# Changing a nanobody against kynurenine formamidase

The target was kynurenine formamidase (BNA7) from Scheffersomyces stipitis, an enzyme of tryptophan breakdown.

Target sequence: MSEKIVFYGKEQLQRIRIFNYSESNDKTLIVLHGGGWRDPRNSYNDFEDMANYILEEKKATNINIIGIDYRLSPFIKHPVHLIDVLTAFRYILENYKTGQLSIVGHSVGATLLLEILNYVEIIQTGLEQLETSEPSIEELQTLFDFISKNLTFKTMYFLDGIYDVRALLEEYPSYDFFVKSAFVSTVAIEEASQLSWKQHNEAFKIAVDKYEILHSLEDELLSLNQPKLFAKYLQDRKIECSFRTGNWGEHEQVYRSQAVSEHVLQNM

Starting nanobody: EVQLVESGGGLVQPGGSLRLSCAASGFTFSEYYMSWVRQAPGKGLEWVAVINSDGSRTDYVDSVKGRFTISRDNAKKSLYLQMNSLRAEDTAVYYCARYGSWMTYSWFDSRGQGTLVTVSS

The two are predicted to dock like this:
């Protein structure tokens, strides 16, 4: 595996790790970490065991693995994490031949995957709540035009995710300390949650062939309520999804589970 | 073992200034976000300021914005808090703190013994 780091922006956390790459590989797995929008101990290196399992233990061929880092709260606020993720995707697609893309998002990384499905409204509304105009309207439109034309996924894997922030805070009121760090206000939290769960019959902004919901039964931080809510949301939109559970370790261990890595490898 | 030792506290009149220092040892200082937290007499802990690993980003609680400045010197393994325009409500024990995991206690995983700042005429 490679330690190669490439920057898609000017800040230290606007970076990706190339675990491996060959332009002849026709599949690419993107890995997207969590950490409550704020924890610098979480990074693309959370997936080092998954990458090692796929590339070194199973010796899978024809697969690239690339990890995305993004800027963290409290220094930036929603929707800047999502803007960074989309900017990383533009960089990857402009500079690498990826073939068919799949993505794993853990915890808040799964939140960001859900937000990608309706990214235009989420980013526009979130930026209205901030008192900044970075990026410019032109830069933002250029990014949106690129993403709409070029980003599709074979499989999205949602691993021990947070999907409905309002429901999360009802179940776990003490989690408000990290949620409030990521959003400028309670109004911003509610608007982001509502836009992610917006009830309308229009297709998502991003084409995705398969939705895989994974949740460890041993997760000490998140009950099955979150993945059940997301599965029902997809079912209500008549979107097929797979919902799997297993004994895959605690919240910060699930992405190190060989069983999880094997499932990801088999379903790309 | 993590060690954080604060200094620079004392008695100051309203409108005055103090500079707090914190000497860190027992961990790779330059890899961690750092914070100042404070505890006023009879109150709970309040987060005051945070600085990222290379010092390029900072944030503050609203009550001190524009008056306090957090900074770090990674070569000296030191954290600082410049406190200007001090008010009586800034009276507290100030703790140097190492930024905590997102799911442990909200602001830090380690702190020092603290240094007392008293703002009084």
């Amino acid at each position: 595996m490679s330690e190669k780091i490439v920057f898609y922006g000017k800040e230290q956390l606007q970076r990706i790790r190339i675990f491996n790459y060959s332009e002849s590989n026709d599949k690419t797995l993107i890995v997207l970490h969590g950490g409550g929008w704020r924890d610098p101990r979480n990074s693309y290196n959370d997936f080092e065991d998954m990458a090692n399992y796929i590339l070194e233990e199973k010796k899978a061929t024809n697969i690239n693995i690339i990890g995305i880092d993004y800027r963290l709260s409290p220094f930036i606020k929603h929707p800047v994490h999502l803007i960074d993720v989309l900017t990383a995707f533009r960089y990857i697609l402009e500079n690498y031949k990826t073939g068919q893309l799949s993505i794993v998002g853990h915890s808040v990384g799964a939140t960001l995957l859900l937000e990608i499905l309706n990214y235009v409204e989420i980013i526009q509304t979130g930026l209205e709540q901030l008192e900044t105009s970075e990026p410019s309207i032109e830069e933002l439109q250029t990014l949106f035009d690129f993403i709409s034309k070029n980003l599709t996924f074979k499989t999205m894997y949602f691993l021990d995710g947070i999907y409905d922030v309002r429901a999360l805070l009802e179940e776990y009121p003490s989690y408000d300390f990290f949620v409030k760090s990521a959003f400028v206000s309670t109004v911003a939290i509610e608007e982001a949650s509502q836009l992610s769960w917006k009830q309308h019959n229009e297709a998502f902004k991003i084409a995705v062939d398969k939705y895989e919901i994974l949740h460890s039964l041993e997760d000490e931080l998140l009950s099955l309520n979150q993945p059940k809510l997301f599965a029902k949301y997809l079912q209500d939109r008549k979107i097929e999804c797979s919902f799997r559970t297993g004994n895959w370790g605690e919240h910060e261990q699930v992405y190190r589970s060989q069983a999880v890595s094997e499932h990801v490898l088999q379903n790309m | 073992e993590v060690q954080l030792v604060e200094s620079g506290g004392g008695l100051v009149q309203p409108g005055g200034s103090l500079r707090l220092s914190c000497a860190a040892s027992g961990f790779t200082f330059s890899e961690y976000y750092m914070s100042w937290v404070r505890q006023a007499p009879g109150k709970g802990l309040e987060w005051v300021a945070v600085i990222n690993s290379d010092g390029s980003r900072t944030d503050y609680v609203d009550s001190v914005k524009g008056r306090f400045t957090i900074s770090r010197d990674n070569a000296k393994k030191s954290l600082y808090l410049q406190m200007n325009s001090l008010r009586a409500e800034d009276t507290a024990v100030y703790y140097c703190a190492r930024y905590g995991s997102w799911m442990t206690y909200s602001w830090f995983d380690s702190r020092g013994q603290g240094t007392l700042v008293t703002v009084s005429s």

The site comprised mostly target loops, including G35, G36, R38 to R41, P74, F75 and E220 to L222, alongside helical S174, Y175, F177 and F178. Numbering is sequential along each chain, without an antibody scheme, and residues below are the binder's unless marked as the target's. Every structure and binding outcome was computed; nothing was measured.

## Y33F/Y99N/G100Q/T104V/S106V

Y33F/Y99N/G100Q/T104V/S106V was predicted to weaken binding greatly and was dropped. In the starting design, Y33 in CDR1 lay against target P40 and F75, while Y99 and G100 in CDR3 hydrogen-bonded to the target loop carrying R38 and R41. Disturbing that cluster may have been costly, but the candidate could not be placed reliably.

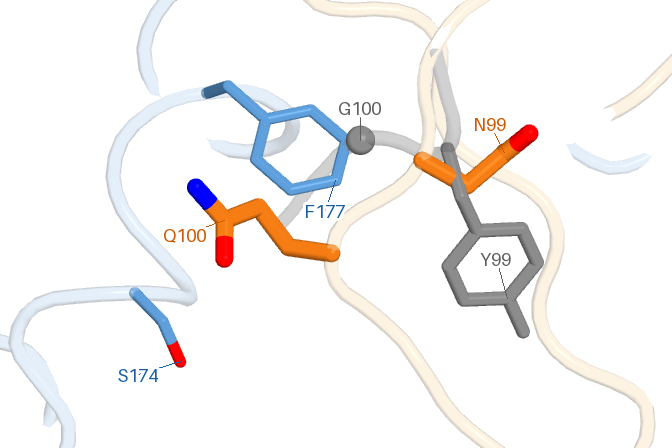
Y99N/G100Q near target S174 and F177, with the old binder overlaid on the new pose, old side chains gray, new ones orange and target residues blue. Throughout, dashed lines are the polar contacts of just the one model drawn; some don't hold up in repeat predictions, and the text doesn't count them.

## R57K/M103K/T104E/Y105R/S110Y

R57K/M103K/T104E/Y105R/S110Y was strongly favored by the calculation and became the best design so far. In CDR3, Y105 had made no lasting contact, whereas R105 hydrogen-bonded to target S174 and Y175 and lay against the latter. K103 kept only target L221 of methionine's partners. In CDR2, K57 retained the salt bridge to target E11 without arginine's close approach to the like-charged target R71. E104 and Y110 made no steady contact. New hydrogen bonds and reduced repulsion were plausible reasons, though neither was isolated.

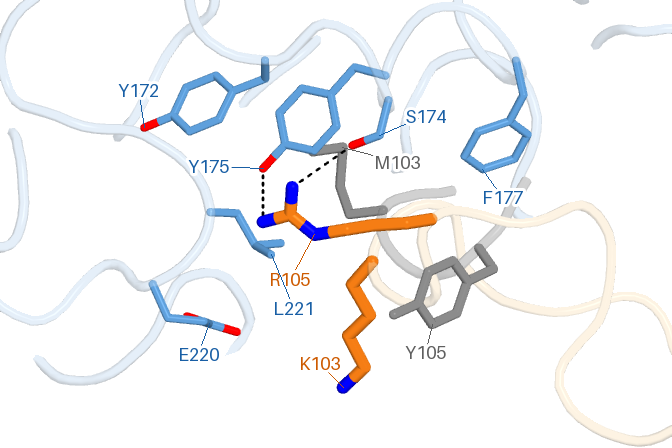
Y105R/M103K near target S174, Y175 and L221, with the old binder overlaid on the new pose.

## S56E/S106V

S56E/S106V left predicted binding about the same and was not kept. Position 56 in CDR2 stayed out of contact, and position 106 in CDR3 still only grazed target F177, consistent with peripheral roles.

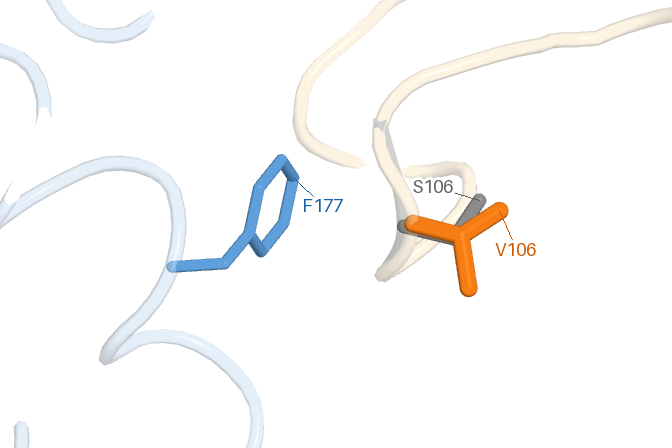
S106V beside target F177.

## K57R/R98K/Y110S

K57R/R98K/Y110S was heavily disfavored by the calculation and discarded. K57 had paired with target E11, R98 in CDR3 had sat near target R41, and Y110 had lacked a steady partner. With no trustworthy new pose, the contacts could not explain the loss.

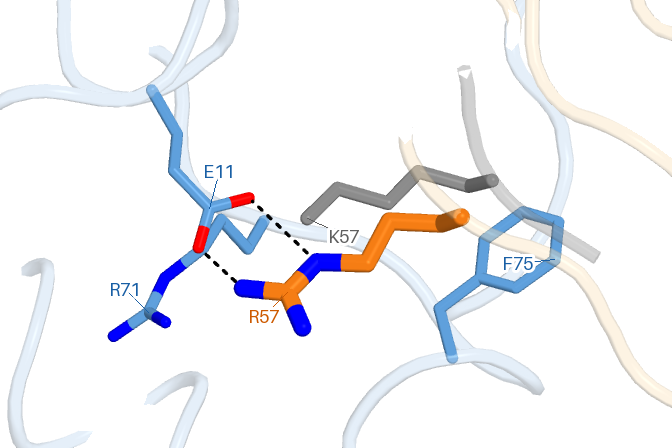
K57R near target E11, R71 and F75.

## K57I/R98E/Y99T

K57I/R98E/Y99T was predicted to weaken binding sharply and was set aside. No reliable pose emerged. Isoleucine could not form the salt bridge to target E11, and threonine lacked the ring that had covered target R38 and P40. Any attraction between E98 and target R41 apparently did not compensate.

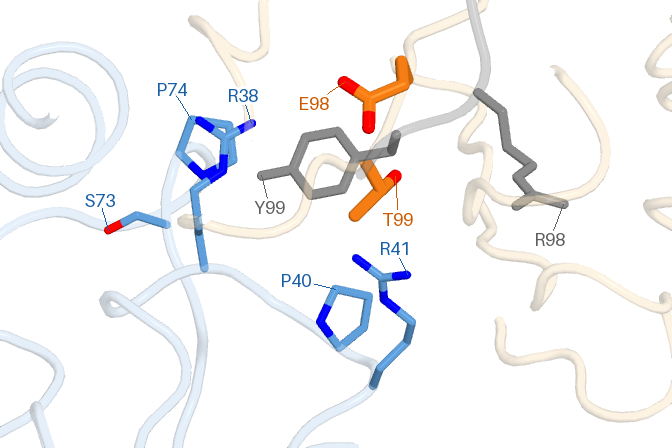
Y99T/R98E near target R38, P40 and R41.

## S53Q/S56E/S106T

S53Q/S56E/S106T was predicted to strengthen binding and was carried forward. The longer Q53 in CDR2 just reached target P40, E56 remained free, and T106 brushed target F177. Elsewhere, Y32 gained a hydrogen bond to target R41, D59 met target P74, and R98 no longer sat close to target R41. The benefit may therefore have come from a small settling of the interface.

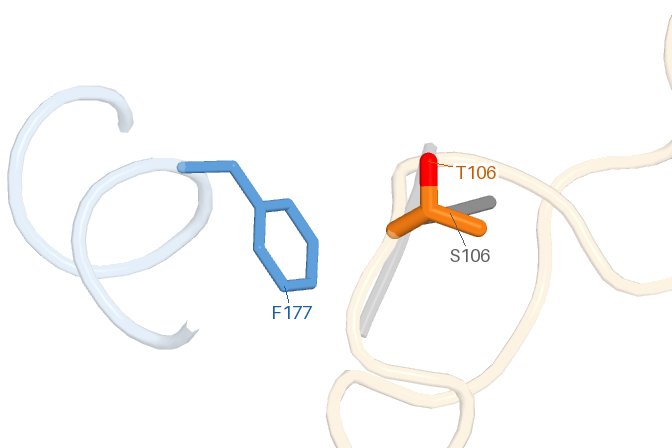
S106T beside target F177.

## E56S/K57R/R105K

E56S/K57R/R105K was disfavored by the calculation and dropped. R57 still met target E11 and F75, K105 still rested on target Y175, and position 56 remained free. However, Y32 lost its hydrogen bond to target R41 and R98 again approached that positive charge, suggesting an indirect cost.

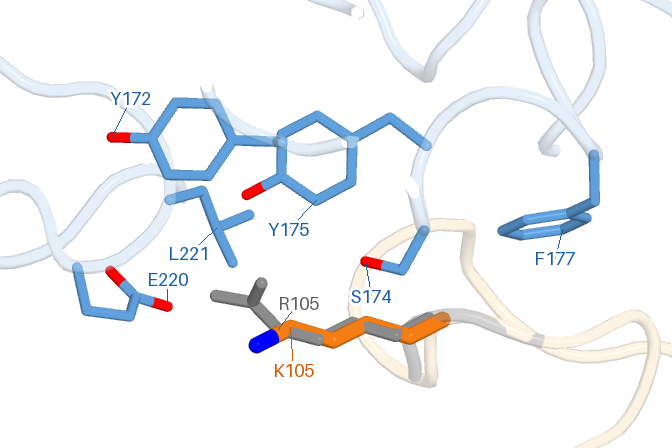
R105K near target S174, Y175 and E220.

## S101R/W102L/T106W

The CDR3 changes S101R/W102L/T106W were predicted to weaken binding and were not kept. R101 replaced serine's hydrogen bond to target D39 with a salt bridge but approached the like-charged target R41. L102 kept target G35, G36 and F178 and added target R38, while losing tryptophan's contacts with target Y175, L221 and H251. W106 only skimmed target F177. Leucine probably filled the pocket less well, although its effect was not tested alone.

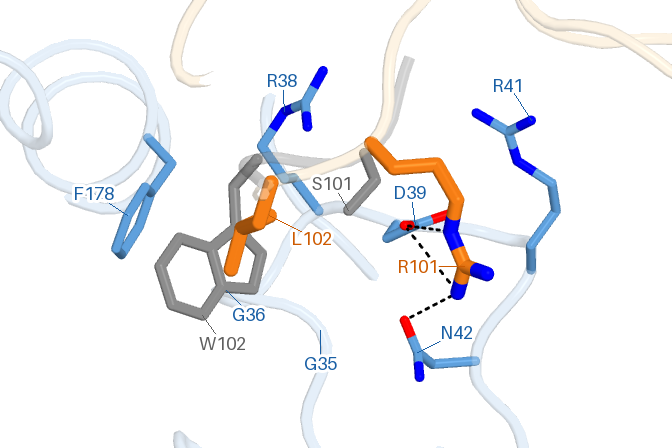
W102L/S101R near target G35, G36, D39, R41 and F178.

## T58I/D59W/R105I

T58I/D59W/R105I was strongly disfavored by the calculation and discarded. The two CDR2 positions kept their partners, but I105 lay against target F177 instead of target Y175, and its side chain could not donate hydrogen bonds. W102 also lost target Y175, and N52 lost target F75, so both patches may have loosened.

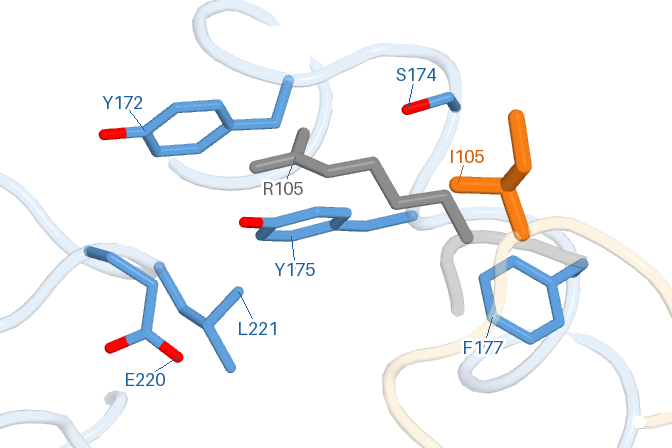
R105I near target Y175, F177 and E220.

## S30D/S35T/R98T

With S30D/S35T/R98T, binding was predicted to weaken greatly, and the candidate was dropped. None of these positions held a steady target contact before or after. Despite gains elsewhere, including a salt bridge from D109 to target R41, hydrogen bonds from Y32 to target R41 and from Y99 to the backbone of target R38 disappeared. R98, at the base of CDR3, may have supported that loop's shape.

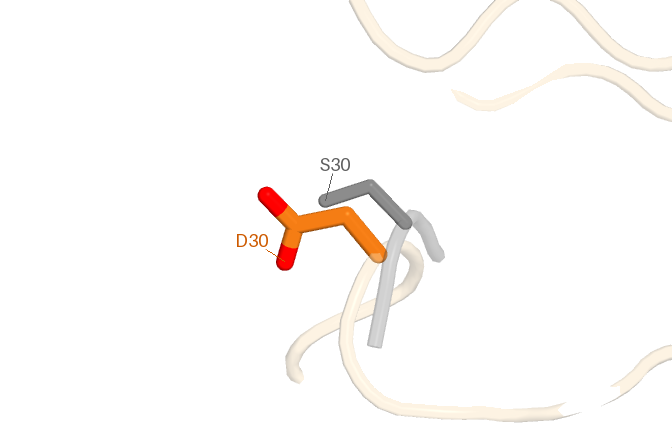
S30D, with no target residue close enough to draw.

## T28D/S30D/S35T

T28D/S30D/S35T was slightly favored by the calculation and became the best design so far. These CDR1 positions stayed off the target, and Y32 lost its hydrogen bond to target R41, so the contacts did not explain the gain. Because S30D/S35T was tolerated here, R98T became the likelier cause of the preceding loss.

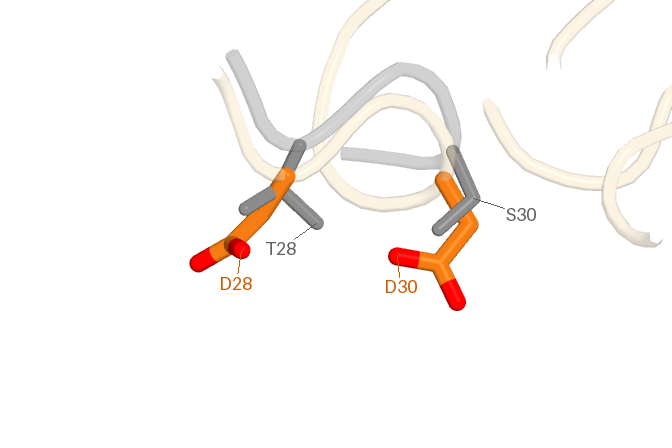
T28D/S30D, with no target residue close enough to draw.

## Y99D/W107L

Y99D/W107L was predicted to weaken binding severely and was set aside. D99 formed a salt bridge with target R38 but gave up tyrosine's packing against target R38 and P40 and its hydrogen bond to the target backbone. L107, also in CDR3, still touched target F177. Charge pairing seemed a poor substitute for a ring, though the smaller residue at 107 may have contributed.

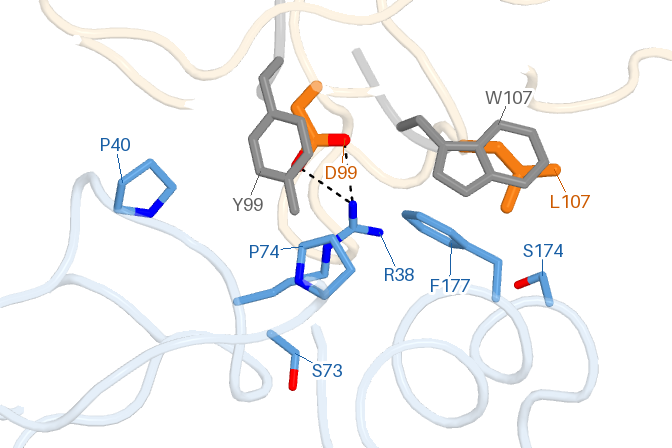
Y99D/W107L near target R38, P40 and F177.

## Y99W

Y99W alone was predicted to strengthen binding slightly and was kept. Tryptophan lost the hydrogen bond to the side chain of target R38 but preserved the one to its backbone. It still covered target R38 and P40 and now reached target P74. The broader ring's packing probably just outweighed the lost bond.

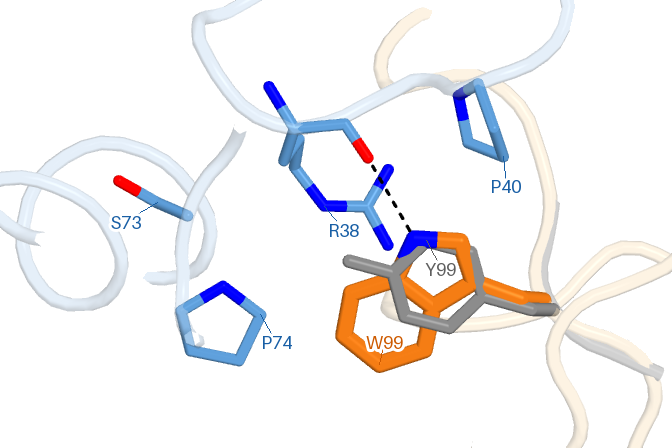
Y99W near target R38, P40 and P74.

## Y32W/K57F/T58L

Y32W/K57F/T58L made little difference to predicted binding and was not adopted. W32 lay against target R41 as tyrosine had, and L58 remained at the fringe. F57 kept target F75 and exchanged the salt bridge to target E11 for packing, suggesting that this charge pair was replaceable.

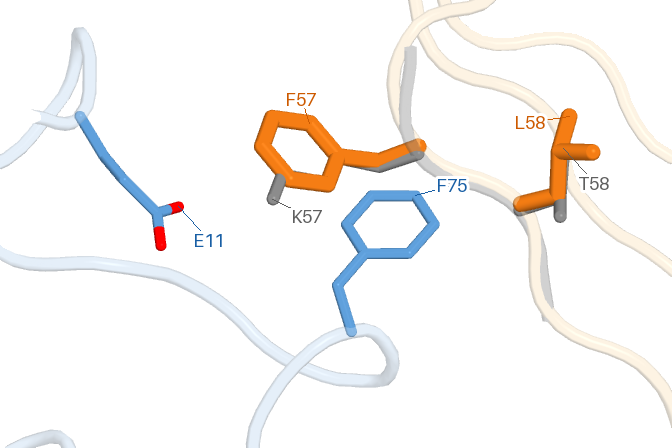
K57F/T58L near target E11 and F75.

## D28T/V50I/W99Y

D28T/V50I/W99Y was disfavored by the calculation and dropped. Position 28 remained free, and I50 in CDR2 matched valine's contacts with target P74 and F75. Y99 regained a hydrogen bond to the side chain of target R38 but lost the backbone bond and the reach to target P74, consistent with a preference for tryptophan.

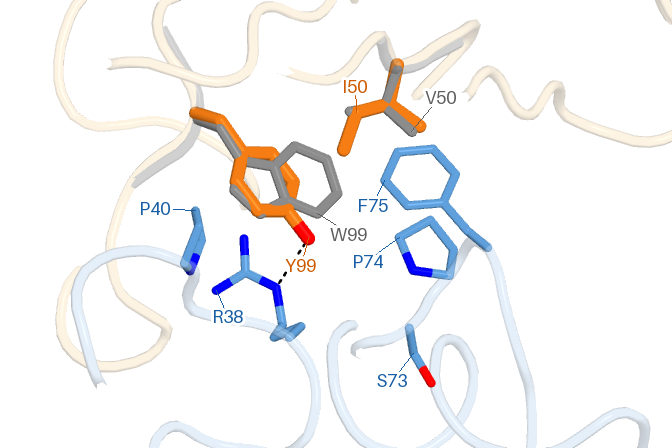
W99Y/V50I near target R38, P40, P74 and F75.

## D28T/W99Y/T106V

D28T/W99Y/T106V was predicted to weaken binding and was not kept. Contacts at 28 and 106 were unchanged. Y99 made both hydrogen bonds to target R38 yet again missed target P74, while R105 lost a hydrogen bond to the backbone of target E220. This also pointed toward tryptophan, although both reversions included D28T.

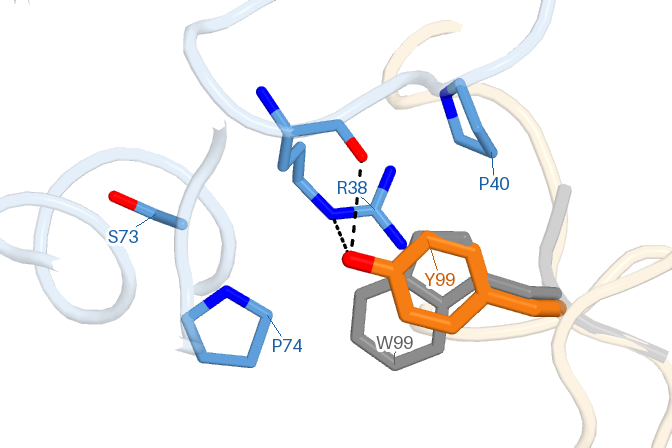
W99Y near target R38, P40 and P74.

## S101K

S101K was roughly neutral in the calculation, so serine stayed. Lysine traded the hydrogen bond to target D39 for packing against target D39 and R41 and a salt bridge to target E252. R105 lost its bond to target E220, and the gains and losses may have cancelled.

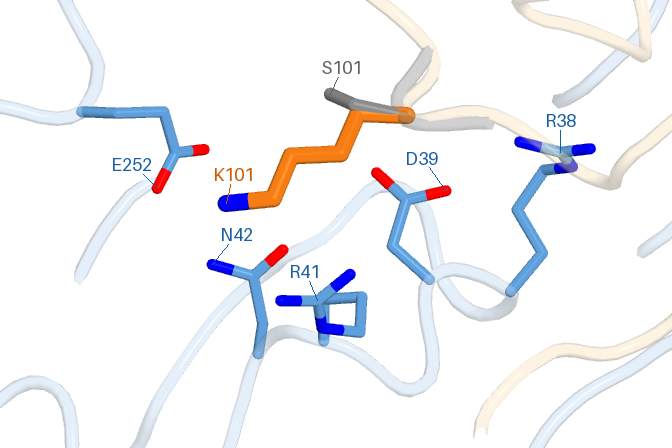
S101K near target D39, R41 and E252.

## The final design and what the target favored

The best design overall came from the Y99W candidate and carried T28D/S30D/S35T/S53Q/S56E/R57K/Y99W/M103K/T104E/Y105R/S106T/S110Y. The calculation favored it far above the start and modelled its interface with confidence.

Final sequence: EVQLVESGGGLVQPGGSLRLSCAASGFDFDEYYMTWVRQAPGKGLEWVAVINQDGEKTDYVDSVKGRFTISRDNAKKSLYLQMNSLRAEDTAVYYCARWGSWKERTWFDYRGQGTLVTVSS

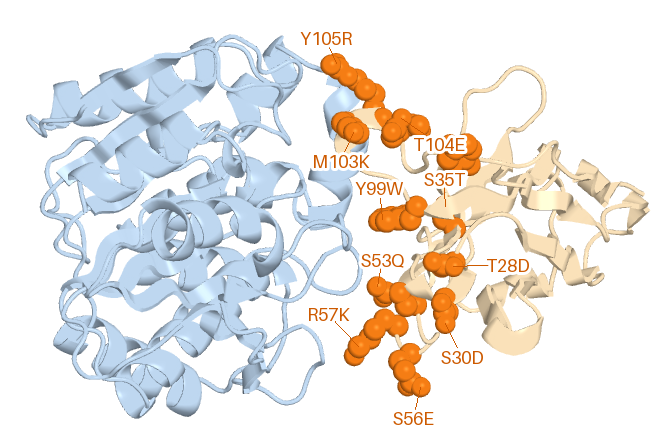
The final complex, with the target pale blue, the binder pale orange and side chains that differ from the start as orange spheres.

The predictions favored an interface carried by large aromatic side chains in CDR3: W99 across target R38, P40 and P74, W102 among target G35, G36, Y175, F178, L221, L222 and H251, and W107 against target F177. Arginine suited position 105, where it lay against target Y175 and could hydrogen-bond to the backbone of target E220. Y33, V50, N52, K57 and D59 formed a second patch around target F75.

Position 101 accepted serine or lysine, and position 57 accepted lysine or, alongside other changes, phenylalanine. The calculation disfavored candidates with small polar residues at 99, leucine at 102, arginine restored at 57, or replacements for R105 or R98, even though R98 ended without a steady target contact. Those cautions all came from combined changes, so each remained an inference about predicted binding.